Biochemist: What are we starting from?

Structural biologist: The target is a DinB family protein from Actinomycetes, possibly a single domain of it: MARGERLAEQLDWYWRKNLRPRLEGLTDEEYFWEPVRDCWSIRPRGTSVAPMSEGSGEWTMDSASPAPVPAPVTTIAWRLAHIIVSCLGYRVAWHFGGQDVDSQTFAYVGPERFPMESIVLHVNRELIHHGAEISLLRDLYHWQDGAVPRRM

The starting design is a 78-residue minibinder: MDKDDDDQYLSNYFKLLFDIIRDLLEVIAENNPTAFRVILEIARAMLKSGDSSKPKNPGFRRFKRRLRKLLEEYEDED

Predicted complex (target, then binder):
């Protein structure tokens, strides 16, 4: 199997075997559950808790530039939106689409160029990273909602 | 060496990304109608903001066209 096909299979396997099943039964209550105060979410315009908000409509996505250290805690809503529009949607397509796609060489991001393999690895990391955080948030929600923490 | 294999994998990779996004949107639509509406609003805004620096990549234009058609299927959901 070619190395590029293995990279695509990593993403596909993670989606089908790990993340997709973990999204079954997700409710609006879980989607917007805030495990801590001031966590990042998708919010009505004008109600952001972050230094910046992105979006031109009635709803905006909490953000910051540069990204904070440590990374903020977020709702599942924020993670899913980030995956769809930032990691998998426009950003990935913009990076690949901003160059004539010679897949065997490089993509340019501003003044820098990156091997195309590095961009693919970045997308894979983003899906796996945020997908794992979504999975953990669902586990925490189920322990929090309707359950009293048990003393051991 | 074998550039045809590398070109094929990238094309397949774009196709995989679209399929994942479509599946994700379908899951949200079935279980989270409020979240679905919010994500659609953000996705539509992002599609509009990209028009002024029109990328020339055919894969991106195909992805954008497919995403726009998918969003149109849900436009009348309120």
């Amino acid at each position: 199997m070619a190395r590029g096909e293995r990279l695509a299979e990593q993403l596909d396997w993670y989606w089908r075997k790990n993340l997709r099943p973990r999204l079954e039964g997700l409710t609006d209550e879980e989607y917007f559950w805030e495990p801590v105060r001031d966590c990042w979410s998708i919010r009505p315009r004008g109600t952001s808790v972050a230094p910046m908000s992105e979006g031109s409509g009635e709803w905006t996505m909490d953000s910051a530039s540069p990204a904070p250290v440590p990374a903020p805690v977020t709702t599942i809503a924020w993670r899913l939106a980030h995956i769809i529009v930032s990691c998998l949607g426009y950003r990935v397509a913009w990076h690949f689409g901003g160059q004539d796609v010679d897949s065997q060489t490089f993509a340019y991001v501003g003044p820098e160029r990156f091997p195309m393999e590095s961009i693919v690895l970045h997308v894979n990391r983003e899906l796996i990273h945020h997908g794992a955080e979504i999975s953990l948030l669902r586990d925490l929600y189920h322990w929090q909602d309707g359950a009293v923490p048990r003393r051991m | 060496m074998d550039k045809d294999d590398d070109d094929q994998y990238l094309s397949n990779y774009f196709k995989l990304l679209f399929d994942i996004i479509r599946d994700l949107l379908e899951v949200i639509a079935e279980n989270n109608p409020t979240a679905f509406r919010v994500i659609l609003e953000i996705a539509r805004a992002m599609l509009k903001s990209g028009d002024s620096s029109k990328p020339k990549n055919p894969g991106f234009r195909r992805f954008k066209r497919r995403l726009r058609k998918l969003l149109e299927e849900y436009e009348d959901e309120d």

Every structure and outcome here comes from prediction, and nothing has been measured.

Biochemist: How does the binder sit?

Structural biologist: Its first helix lays Tyr13, Leu16, Ile20 and Leu24 along a hydrophobic stretch that includes the target's Leu11, Trp15 and Ile84. Its second helix meets the target's Phe32, Trp59 and Val85, and its third reaches Ala93. Throughout, the changed residues are the binder's and the partners they touch are the target's.

Biochemist: What does the first step, Asn32→Leu, do?

Structural biologist: Asn32 sits in a loop against Asp28. The modelled interface holds level, so the starting design stays. Leucine adds Tyr31, but small losses elsewhere may offset that.

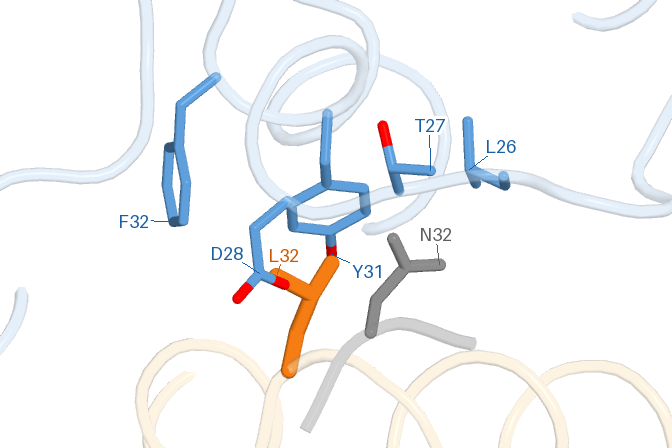
Asn32→Leu near the target's Asp28 and Tyr31, with the old side chain gray, the new one orange and target residues blue. These views use one predicted model apiece and draw its polar contacts as dashes; the text counts only contacts that most of the models share.

Biochemist: And Phe14→Trp with Leu24→Lys?

Structural biologist: Both lie in the first helix, Phe14 against Phe96 and Leu24 against Trp15, Leu80 and Ile84. This pair is far less likely to bind, by the model. No reliable placement emerges. Burying lysine's charge in a greasy patch is probably costly, though tryptophan's bulk could also be responsible.

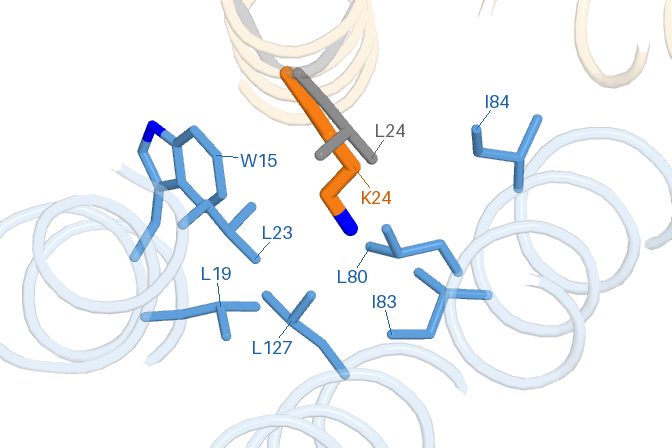
Leu24→Lys beside the target's Trp15, Leu80 and Ile84.

Biochemist: What about Lys48→Leu?

Structural biologist: Lys48, in the second helix, has no lasting contact with the target. The change is computed to be favorable and gives the best design so far. Leucine makes no steady contact either, but the binder's Tyr13 gains Phe96 and its Leu17 gains Val92 and Val123. The effect seems indirect, perhaps through how the binder's helices settle together.

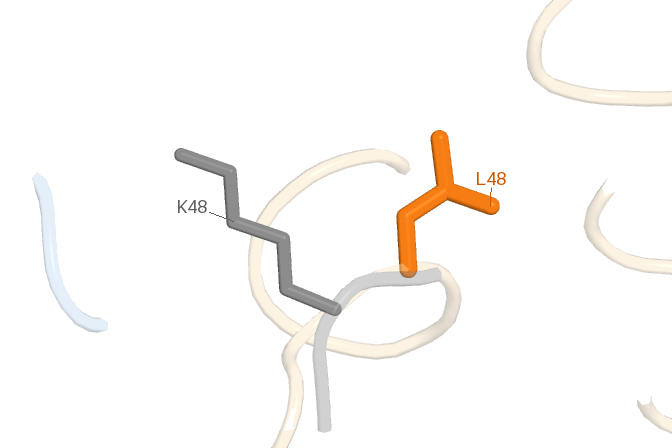
Lys48→Leu, with no target residue near enough to draw.

Biochemist: Suppose we add Leu10→Phe and Ile39→Leu.

Structural biologist: Leu10 rests on Met116, and Ile39 on Ala81. The variant performs about equally in silico and is set aside. Phe10 spreads onto Phe96, Glu117 and Val120, while Leu39 adds Leu80 and Ile84. However, the binder's Tyr13 loses Phe96, so the new packing may partly just replace the old.

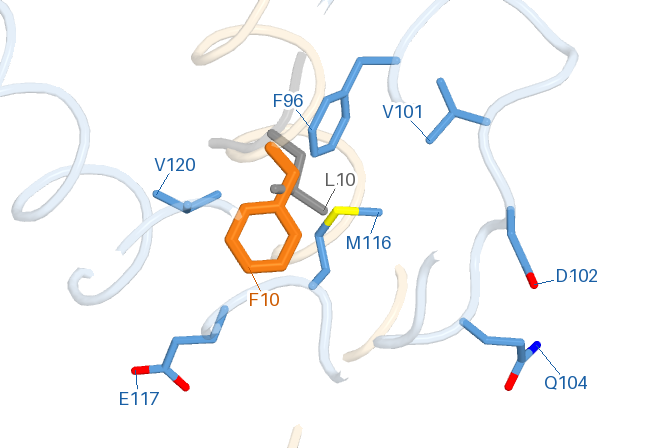
Leu10→Phe among the target's Phe96, Met116, Glu117 and Val120.

Biochemist: How do Ala35→Leu and Met46→Lys fare?

Structural biologist: In the second helix, Ala35 touches Tyr31 and Met46 lies on Glu54 and Val85, their backbones hydrogen-bonding to Asp28 and Tyr90 respectively. Together they are computed to be neutral and aren't kept. Leu35 adds Phe32 and Ala77, and Lys46 forms a salt bridge with Glu54. Both backbone bonds go, which may cancel the gains.

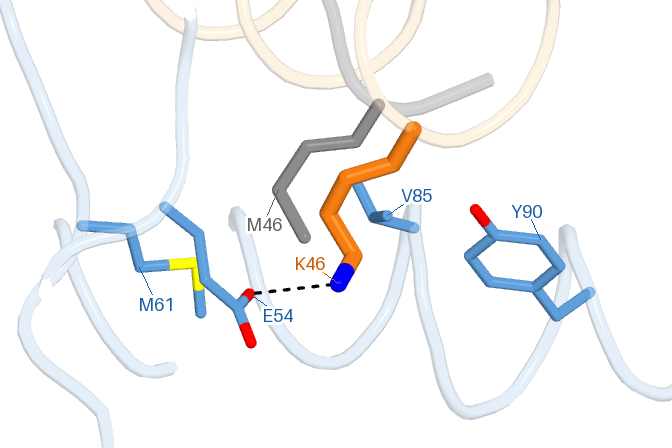
Met46→Lys near the target's Glu54 and Val85.

Biochemist: And Asn31→Phe with Met46→Asn?

Structural biologist: Loop residue Asn31 only grazes Gly25 and Leu26, and Met46 sits as before. By the model, binding is about as likely, so neither is adopted. Phe31 lies on Glu24 and Gly25, while the shorter Asn46 keeps only Val85. Position 46 appears fairly tolerant.

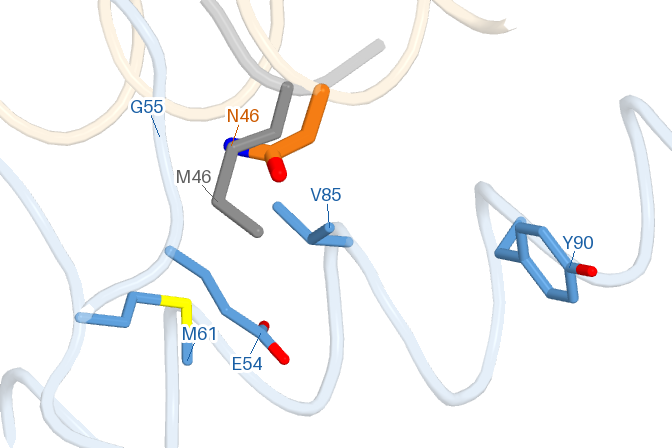
Met46→Asn near the target's Glu54, Val85 and Tyr90.

Biochemist: What if it's Asn31→Met and Asn57→Ile?

Structural biologist: Asn57, like Asn31, is a loop residue, and it just brushes Ala93 and Gly97. The modelled interface neither improves nor deteriorates, and we keep the best design so far. Met31 covers Leu23 through Leu26, and Ile57 meets Trp94. Hydrophobic contact at these edges apparently earns little.

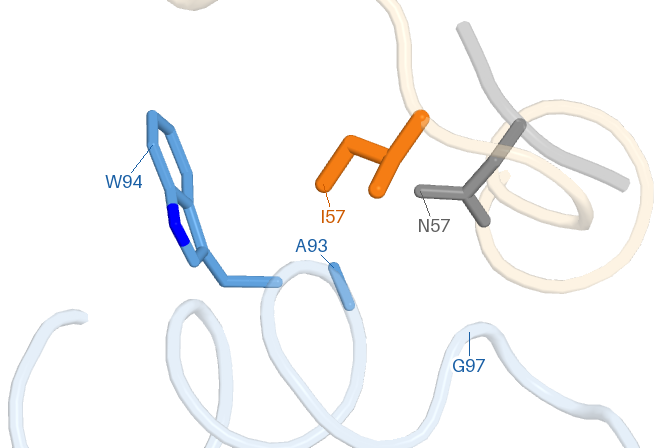
Asn57→Ile beside the target's Ala93, Trp94 and Gly97.

Biochemist: Take Asp23→Glu with Ala45→Lys.

Structural biologist: Asp23, in the first helix, leans on Trp15 and hydrogen-bonds to it. Ala45, in the second, touches Gly55. The pair outperforms the best design so far in silico, and both carry forward. Glu23 keeps Trp15 and adds a salt bridge to Arg20, plausibly thanks to its longer reach. Lys45 lies against Gly57, and the binder's Ile28 picks up Tyr31. Neither change can be credited alone.

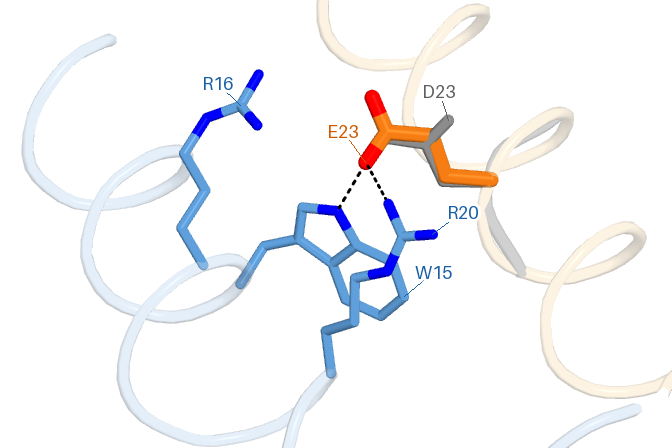
Asp23→Glu with the target's Trp15, Arg16 and Arg20.

Biochemist: Where do Asn32→Ser and Ser53→Met lead?

Structural biologist: Asn32 now hydrogen-bonds to the backbone of Leu26, Thr27 and Asp28, while Ser53, in a loop, skims Trp94. The step is computed to make little difference and is dropped. Of those bonds, serine keeps only the one to Leu26, and Met53 still hardly reaches Trp94. That bonding network seems dispensable.

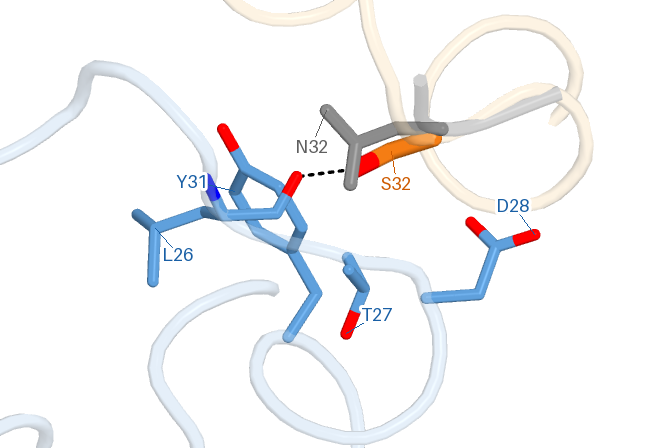
Asn32→Ser beside the target's Leu26, Thr27, Asp28 and Tyr31.

Biochemist: What happens with Asn31→Gln and Ile42→Glu?

Structural biologist: Asn31 has only glancing contacts, but the binder's Ile42, in the second helix, nestles against the target's own Ile42, Trp59, Thr60 and Met61. The modelled interface deteriorates, so the pair is rejected. Gln31 hydrogen-bonds to Tyr31, while Glu42 leaves its patch for a hydrogen bond to the Gly55 backbone. Losing that nonpolar packing is the likelier cause.

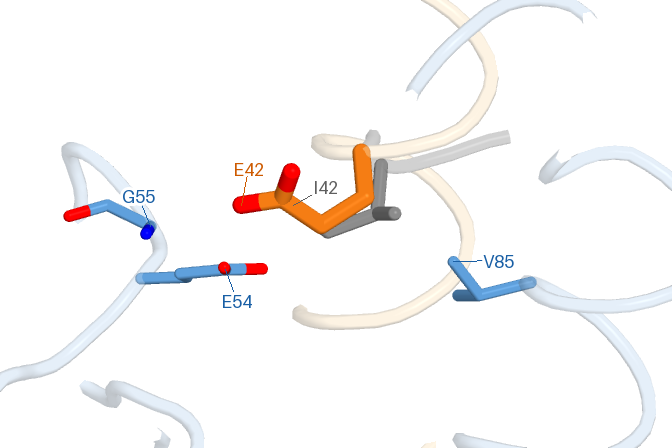
Ile42→Glu, with the old binder overlaid on the new pose, near the target's Glu54, Gly55 and Val85.

Biochemist: And Ile42→Thr with Leu47→Met?

Structural biologist: The binder's Ile42 fills that same patch, and Leu47 covers Val85, Gly89 and Tyr90. This variant underperforms badly in silico. Neither new residue holds a steady contact, and the binder's Glu41 loses Gly57. Threonine is branched like isoleucine but smaller and polar, so it may loosen the second helix's grip. Methionine could contribute too.

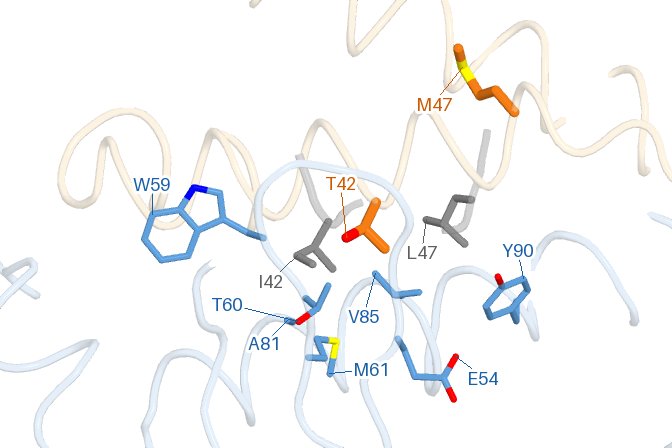
Ile42→Thr and Leu47→Met near the target's Trp59, Met61, Val85 and Tyr90.

Biochemist: How about Asn31→Gln with Thr34→Lys?

Structural biologist: Asn31 is still peripheral. Thr34, early in the second helix, touches Phe32 and hydrogen-bonds to Asp28 through both side chain and backbone. The result is more likely to bind, by the model, and becomes the best design so far. Gln31 has no stable partner. Lys34 keeps the backbone bond and lies on Trp59, where its long aliphatic stem may suit the ring. The binder's Ile39 also gains Leu80. Lysine is the more obvious explanation, but it isn't tested alone.

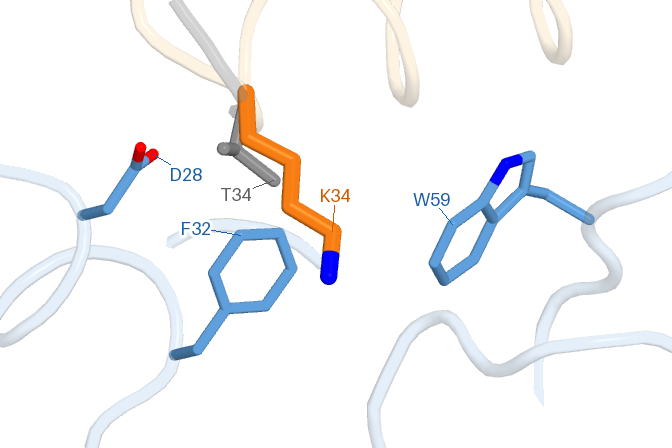
Thr34→Lys with the target's Asp28, Phe32 and Trp59.

Biochemist: What does Lys54→Met bring?

Structural biologist: Lys54 is in a loop, with no consistent partner. In silico it's a tie, so lysine stays. Methionine reaches Tyr90, but a contact from a presumably mobile loop may be worth little.

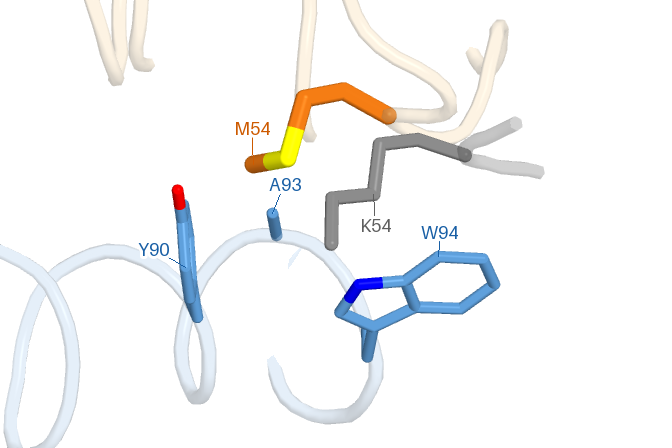
Lys54→Met near the target's Tyr90, Ala93 and Trp94.

Biochemist: And Ser11→Asp with Val27→Ile?

Structural biologist: Both are in the first helix, where Ser11 has no regular contact and Val27 rests on Arg20 and Leu23. The combination is computed to be unfavorable. Asp11 brushes Gln104 and Ile27 adds Trp15, but the binder's Leu10 loses Val101. Extra bulk or charge might nudge the helix, though the contacts don't settle it.

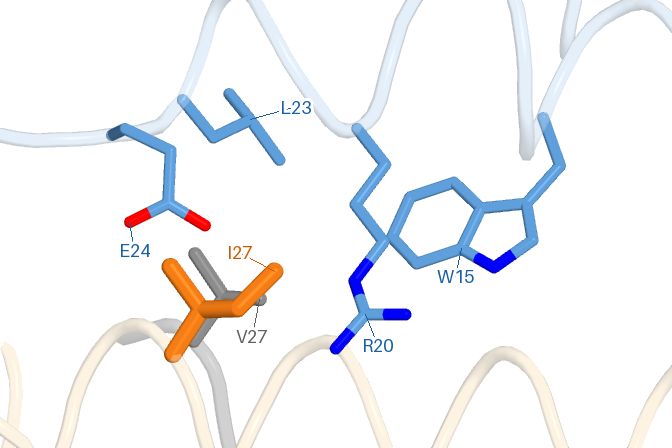
Val27→Ile beside the target's Trp15, Arg20 and Leu23.

Biochemist: What comes of Phe14→Leu and Pro55→Ser?

Structural biologist: Phe14 now sits on Val92, Phe96 and Gly97, while loop residue Pro55 has no steady partner. By the model, this design is less likely to bind. Leu14 loses Gly97, and Ser55 gains nothing. Phenylalanine may fit this site better than the smaller leucine, or removing proline may slacken the loop.

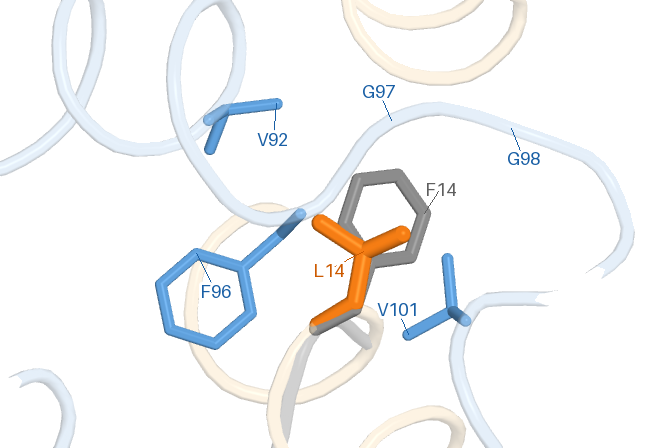
Phe14→Leu against the target's Val92, Phe96 and Gly97.

Biochemist: What about Val38→Ile?

Structural biologist: Val38, in the second helix, sits among the target's Phe32, Ile42 and Trp59. The change underperforms the best design so far in silico. Isoleucine keeps the same partners, yet the binder's Lys34, Ile39 and Lys45 lose Trp59, Leu80 and Ser56 respectively. The added methyl group probably props the helix away from a snug site.

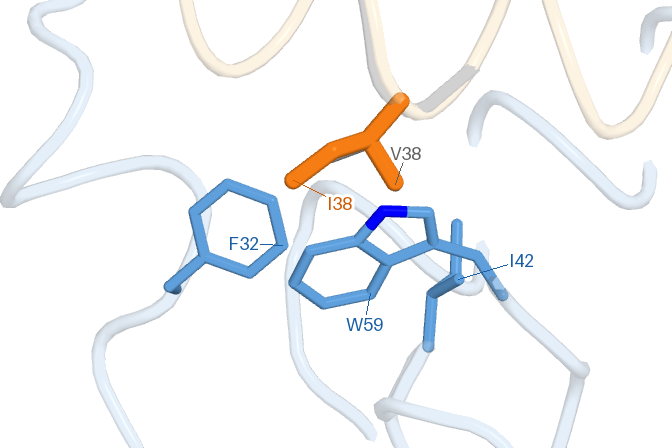
Val38→Ile among the target's Phe32, Ile42 and Trp59.

Biochemist: And Glu41→Trp with Arg62→His?

Structural biologist: Glu41 lies along Gly57, Glu58 and Trp59, hydrogen-bonding to the backbone of the latter two despite Glu58's like charge. Arg62, in the third helix, just grazes Gly97 and Gly98. The modelled interface deteriorates sharply. Neither replacement keeps a steady contact, and the binder's Val38 loses Phe32. Tryptophan cannot accept hydrogen bonds as a carboxylate does, which is a plausible cause, though His62 isn't excluded.

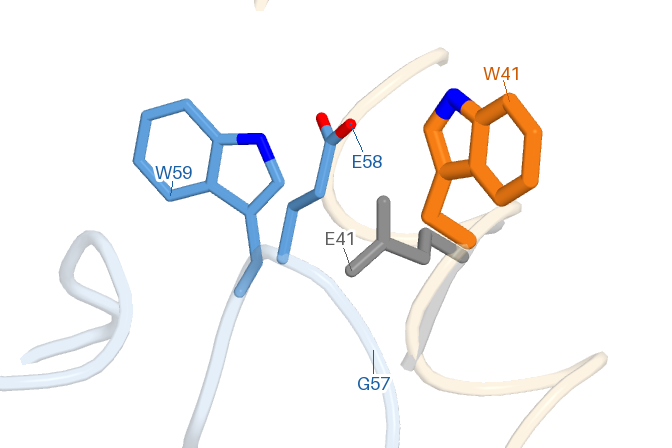
Glu41→Trp beside the target's Gly57, Glu58 and Trp59.

Biochemist: Which design comes out best overall?

Structural biologist: The one carrying Asp23→Glu, Asn31→Gln, Thr34→Lys, Ala45→Lys and Lys48→Leu: MDKDDDDQYLSNYFKLLFDIIRELLEVIAEQNPKAFRVILEIARKMLLSGDSSKPKNPGFRRFKRRLRKLLEEYEDED

It far outperforms the starting design in silico, and its interface is predicted with confidence.

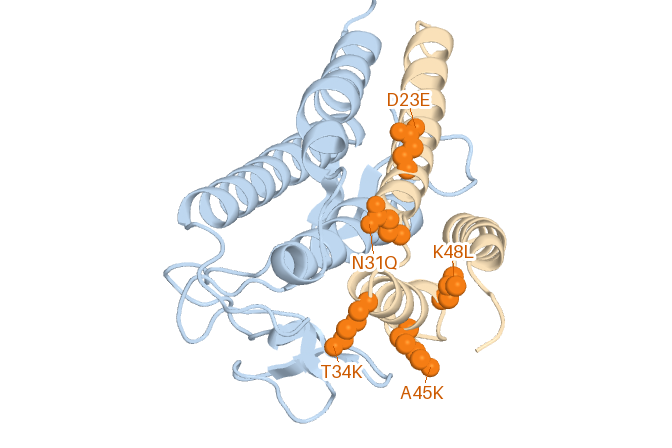
The whole final complex, with the target pale blue, the binder pale orange and side chains that differ from the start as orange spheres.

Biochemist: So what does this target want from a binder?

Structural biologist: The predictions favor close hydrophobic packing from the first two helices. On the first, the binder's Tyr13, Phe14, Leu17, Ile20 and Leu24 cover the surface around the target's Leu11, Trp15, Val92 and Phe96. The second offers a compact Val38 and a nonpolar Ile42 beside the target's Trp59, with Leu47 on Val85.

Around that core, they favor a hydrogen-bond acceptor at binder position 41 for the target's backbone. Glu23 reaching the target's Arg20 and Lys34 lying on its Trp59 also look useful, though each arrives with another change. Leucine at 48 is favored without any steady target contact.

They argue against extra bulk at 38 and, less certainly because those changes come in pairs, against polar residues at 24 or 42, resizing Phe14 or replacing Glu41. Hydrophobic additions to the loops bring little predicted benefit.